# Fitting a minibinder to bacterioferritin

The binder covers a largely helical surface of bacterioferritin, an iron-storage protein, here from Gammaproteobacteria. Acidic side chains dominate one part of this surface, and small nonpolar ones another.

Target sequence: MADPRIVGYLNRAVAHELSAVQQYLAQARLTAMWGMSDVSECLRRDAQEELDHADRFMTRMFHYGVAPNGSQLAPVRLGRSMAELLERNRELEMDAVRLYDEAAVYCRRVGAAADAELFESILEDELEHVREIDAQDAAVR

Starting binder, 72 residues: MFSKRRKKNLKAFKENIKEIKEILKKGKVTDEDKKKFMGKLKGYGLTIDLLWASGKKEEALSFLDKLEKMAN

Structure prediction before any mutation:
């Protein structure tokens, strides 16, 4: 029997990861139009990583016999400079950090070790992404 | 403070850092070298590219030293 709170967290995670994919792809196109090809390539790689995260969350939902059902994506956030894009992306990554930490804490509390490990693993990826963003921000100052 | 995935591949990560340091010490960075930065260090690779392109050579090397220390 699936814990509905865990399934709820998984579904919210899928929606968040797909929102990140859309934002990073939009930003990759925008920065390419600005002539910043290396930044654009980095954002495309970021989008692929978020898509891989979405796949991992969906895989777990199917383990519970539940299809993802919360597919409204958050609006894409853009900006007028690389610094503004980095700020938008940091905000998006921190939203994931908070969600996945909350989910991991819950999963550990109820003894759902496999789910806790999933959220913790992806939380660590998001925290490293925040560190990458902070280093990029420092480099452009 | 690295991700679980990067911690699993820490030896390769440290080897990648050393390789990029040697590229930078030679003083000329080609477009192919820039692809290696991102392919080997992902978003940290972009940081190196940005620092180097702005003439901040010592900061790029210092950043790699910082990453190497964090990996130990």

Every structure and binding verdict here comes from computation, not experiment. Replacements are always in the binder, and each is made in the best design so far, the working design.

## G39L, G43E and D49G

Q: Do G39L, G43E and D49G cost us any binding?

A: Yes, predicted binding falls sharply, with no reliable placement on the target. Binder G43, in helix 3, normally hydrogen-bonds through its backbone to target Q136, while G39 grazes target R45 and D49 sits beside the like-charged target D38. A glutamate at 43 may crowd an already acidic surface.

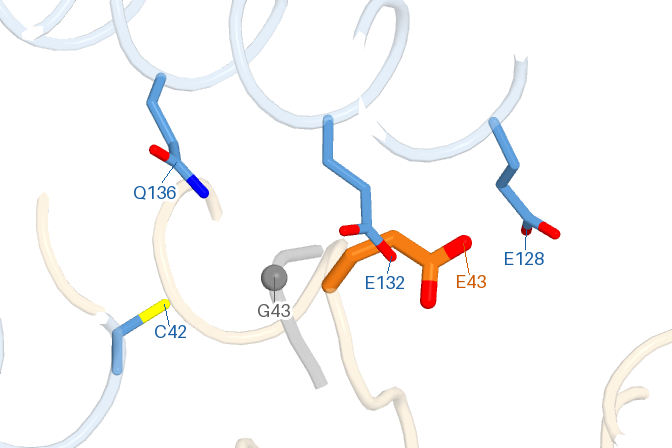
G43E overlaid on the earlier pose near target C42, E132 and Q136, with the old side chain gray, the new orange and target residues blue. Throughout, dashed lines are the polar contacts of just the one model drawn; the text follows the consensus of the predictions, so the two can differ.

## S3W, K34R and F63L

Q: I'm curious: do S3W, K34R and F63L hold the target more firmly?

A: No, far less firmly in the prediction, which finds no trustworthy pose. Tryptophan cannot copy the small hydroxyl of binder S3, a loop residue that hydrogen-bonds to target E128. Binder F63 also rests on target A135 and K34 brushes target D38, so blame stays unassigned.

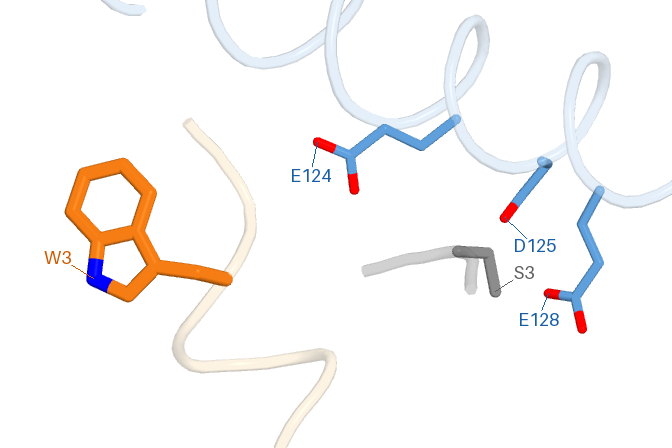
S3W overlaid on the earlier pose near target E124, D125 and E128.

## F2G and S3R

Q: Would F2G and S3R change how the binder binds?

A: Yes, it is predicted to bind more weakly. Both positions lose hold of target E128, and binder M1 and K4 lose backbone hydrogen bonds, despite gains at Y44. Apparently a positive charge near acids cannot make up for a loosened N-terminus.

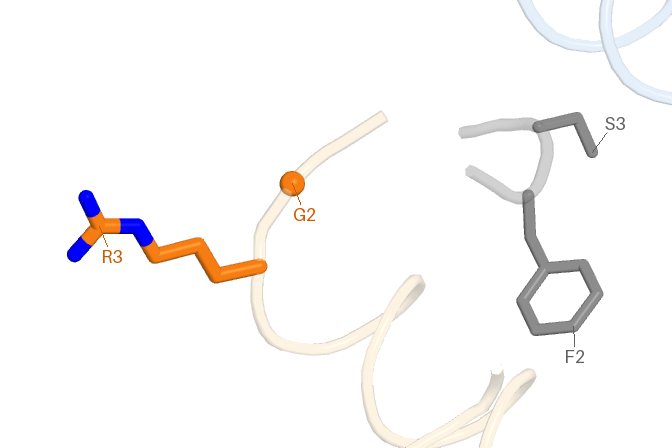
S3R and F2G, with the old binder overlaid on the new pose and no target residue close enough to draw.

## M1K, T47A and M70E

Q: Do we give up binding with M1K, T47A and M70E?

A: No, predicted binding improves, and this becomes the working design. In helix 3, T47's hydrogen bond to the target Q136 backbone gives way to alanine nestling against target A135 and Q136. Binder Y44 gains a hydrogen bond to target E128 and contact with R131 and A135, while binder S3 and R6 lose polar links to E128. Neither K1 nor E70 makes lasting contact. The smaller residue may seat the helix better, though no design isolates it.

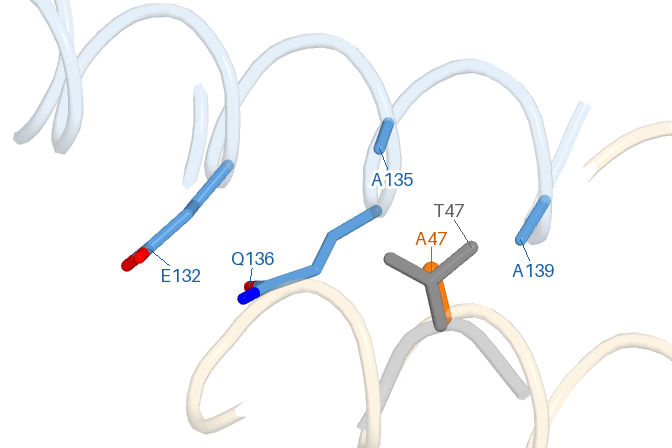
T47A with target E132, A135, Q136 and A139.

## A47V, D49P and K56F

Q: What is your view: do A47V, D49P and K56F tighten the grip?

A: No, the modelled grip is far weaker, and no dependable complex forms. Proline removes a charge near target D38 but may distort helix 3, where valine also adds bulk. Binder K56, whose hydrogen bond reaches the target R141 backbone, becomes a nonpolar ring.

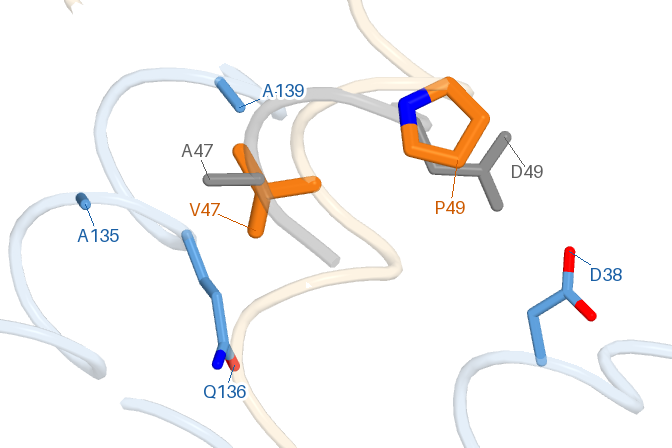
A47V and D49P overlaid on the earlier pose near target D38, A135, Q136 and A139.

## G39Q, G43H and D49F

Q: Would G39Q, G43H and D49F make any difference?

A: Yes, predicted binding is much weaker, with no settled pose. The same three positions have now fared badly with very different side chains. Perhaps binder G43 lies too close to target Q136 to accept one, though the other replacements could be responsible.

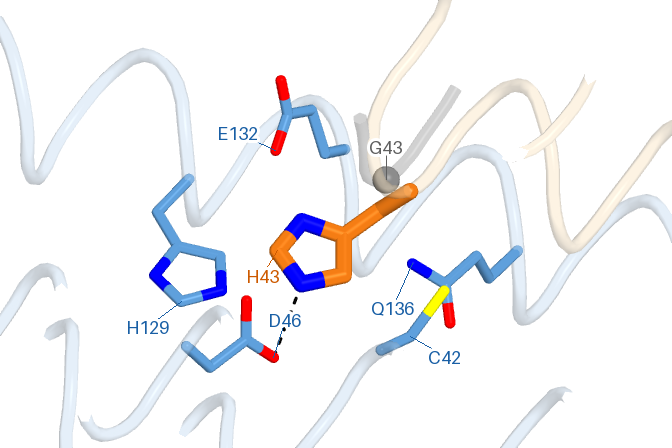
G43H with target C42, D46, H129, E132 and Q136.

## A47L, D49H and K56T

Q: Is there a price for A47L, D49H and K56T?

A: Yes, a large predicted loss, leaving the binder's position uncertain. Leucine may overfill the space against target A135 and Q136, and threonine may fall short of target R141. Removing the charge near target D38 again brings no rescue.

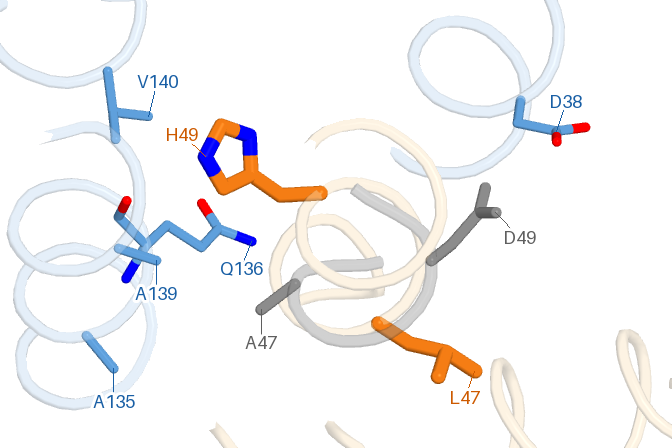
A47L and D49H with target D38, A135, Q136, A139 and V140.

## L46Y, A47L and L51V

Q: I wonder, do L46Y, A47L and L51V give a firmer hold?

A: No, the computed hold is far weaker, without a credible pose. Binder L46 normally fits among target D38, V39, C42 and Q136, and L51 covers target A139. Enlarging 46 and 47 while shortening 51 plausibly spoils the contact face of helix 3.

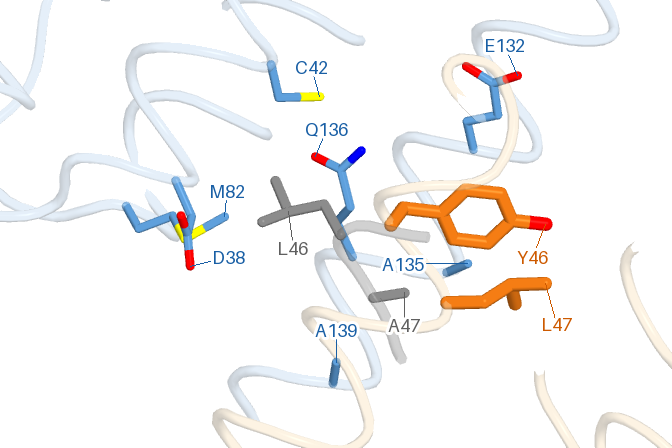
L46Y and A47L overlaid on the earlier pose near target D38, C42, A135 and Q136.

## K42A, A47L and L51K

Q: Would the binder behave differently with K42A, A47L and L51K?

A: Yes, it is expected to bind far more weakly, and it finds no convincing placement. Alanine cannot keep binder K42's salt bridge to target E49, and lysine brings charge to nonpolar target A139. Leucine at 47 is again present, though never alone.

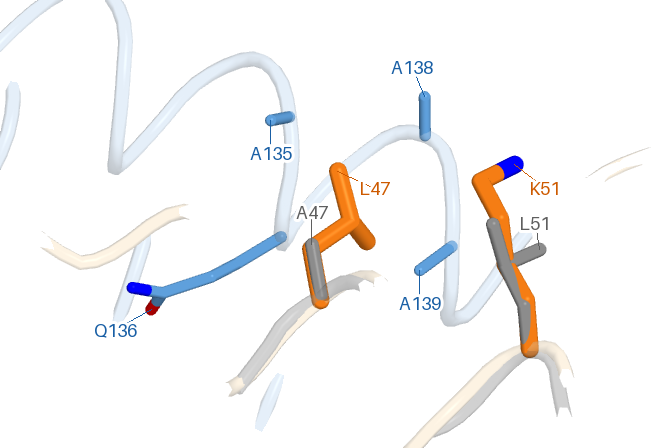
A47L and L51K overlaid on the earlier pose near target A135, Q136, A138 and A139.

## R6Y, G39P and A47V

Q: Do R6Y, G39P and A47V cost us anything?

A: Yes, predicted binding drops. Binder position 6 trades a salt bridge with target E124 for a hydrogen bond to E132. V47 still meets target A135 and Q136, but binder M38 loses target E41, C42 and R45, perhaps because the neighboring proline disturbs helix 2.

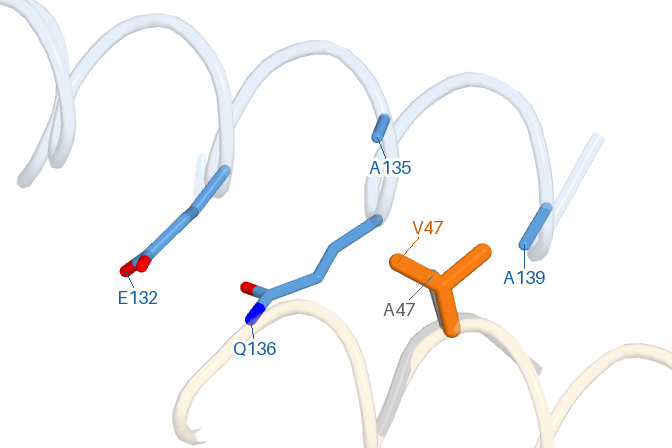
A47V with target E132, A135, Q136 and A139.

## R6S, A47S and F63R

Q: Help me judge: do R6S, A47S and F63R bind the target more firmly?

A: No, far less firmly, by prediction. S47 keeps alanine's contacts, but S6 loses the salt bridge and only skims target E128. In helix 4, R63 hardly reaches target A135. The binder seems to sacrifice both charge pairing and nonpolar cover.

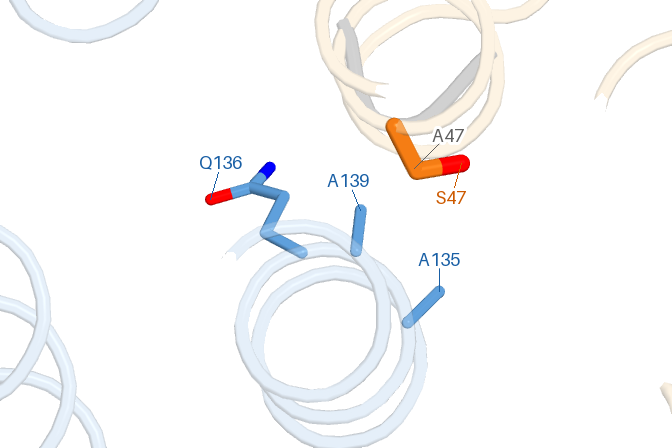
A47S with target A135, Q136 and A139.

## M38V, K42S and L51Y

Q: Would M38V, K42S and L51Y alter binding?

A: Yes, modelled binding is much weaker, and no reliable pose emerges. Binder M38, which spans target D38, E41, C42 and R45, shrinks; the lysine paired with target E49 goes; and a large ring replaces the leucine on target A139. This design cannot separate the three.

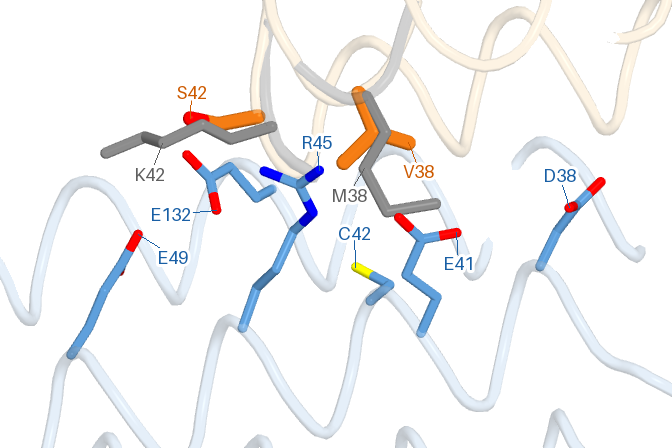
M38V and K42S overlaid on the earlier pose near target C42, R45, E49 and E132.

## R5K and G39R

Q: Is any binding lost with R5K and G39R?

A: No, predicted binding rises, giving a new working design. In helix 1, R5 only brushes target S121, whereas K5 forms a salt bridge with target D125. Binder R39 touches target R45 just lightly, and L50 loses target A139. The new bridge, or added positive charge facing an acidic target, may explain the gain.

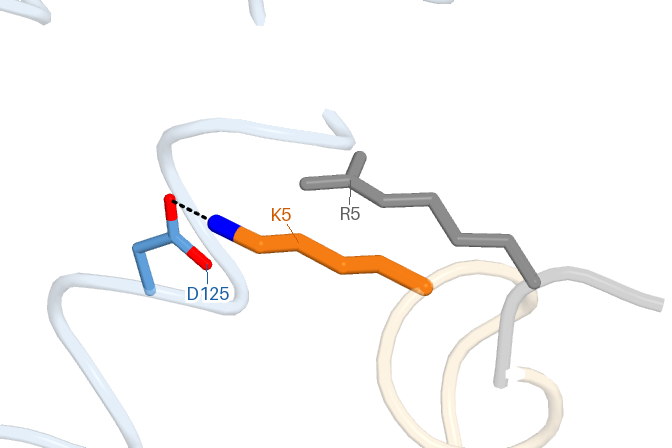
R5K with target D125, the old binder overlaid on the new pose.

## K35I and K42S

Q: I'd value your guess: do K35I and K42S firm up the hold?

A: No, the predicted hold is about the same, so neither is kept. Binder loop position 42 exchanges its salt bridge with target E49 for a hydrogen bond to E132, and binder F2 and S3 regain target E128. Position 35 stays out of contact. The old bridge appears replaceable.

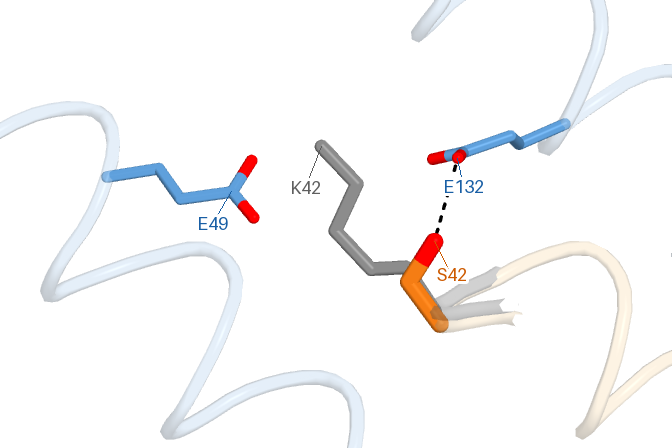
K42S with target E49 and E132.

## K25E, M38V and K42S

Q: Would K25E, M38V and K42S shift binding at all?

A: Yes, it is predicted to be stronger, and all three join the working design. Binder S42 again bonds to target E132, V38 touches only target C42, and S3 and K4 gain hydrogen bonds to target E128 and E124. E25 has no lasting contact. Since K42S just appeared without a gain, valine or glutamate may contribute, but the contacts do not say how.

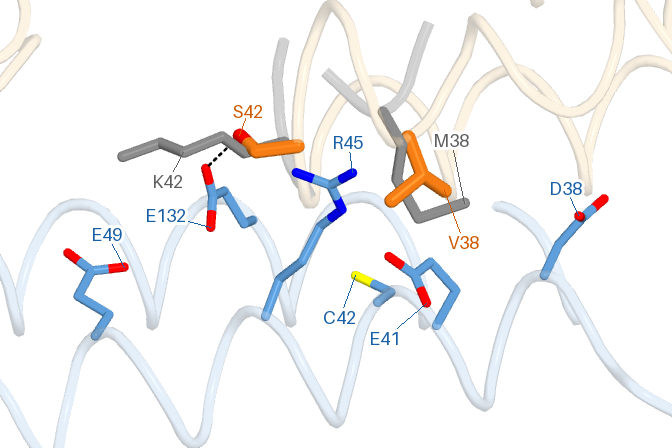
M38V and K42S with target D38, C42, R45, E49 and E132.

## D31K and L51Y

Q: Do D31K and L51Y cost us binding?

A: Yes, heavily in the prediction, which offers no secure pose. Binder D31 lies off the interface, whereas L51 rests on target A139. Both designs containing L51Y fare badly, suggesting that tyrosine is too bulky here.

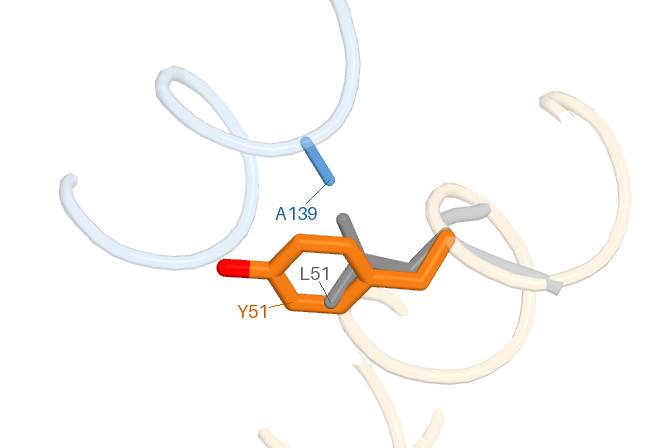
L51Y overlaid on the earlier pose near target A139.

## What the target asks of a binder

The best design carries M1K, R5K, K25E, M38V, G39R, K42S, T47A and M70E. It has a confidently modelled interface and is predicted to bind far better than the start.

Final sequence: KFSKKRKKNLKAFKENIKEIKEILEKGKVTDEDKKKFVRKLSGYGLAIDLLWASGKKEEALSFLDKLEKEAN

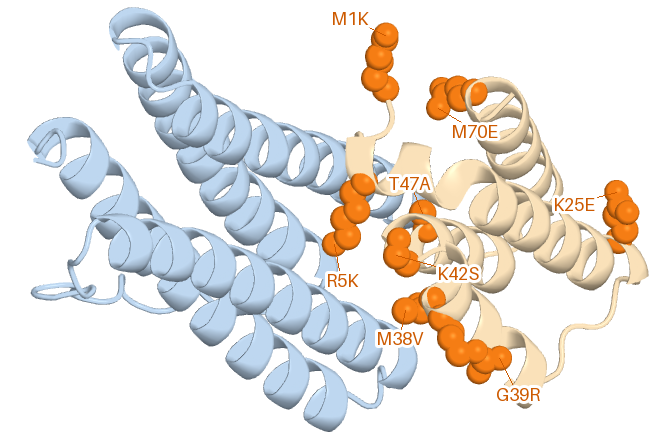
The final complex, with the target pale blue, the binder pale orange and changed side chains as orange spheres.

Against the acidic stretch of target E124, E128 and E132, the predictions favor hydrogen-bond donors and positive charge: binder S3, the K4 backbone, R6, S42 and Y44. At the margins, binder K56 bonds to the target R141 backbone, and E70 now pairs with target R131.

Along helix 3, they favor a close fit: glycine at 43, alanine at 47, and leucines at 46, 50 and 51 against target V39, C42 and A135 through V140. Binder V38 and F63 add nonpolar cover.

They disfavor designs with bulk at 43, 46 or 47, prolines in the contacting helices, or replacements of S3, R6, L51 or F63. Even D49, despite the like charge nearby, is never replaced with a gain. Because the replacements come in groups, each preference remains an inference.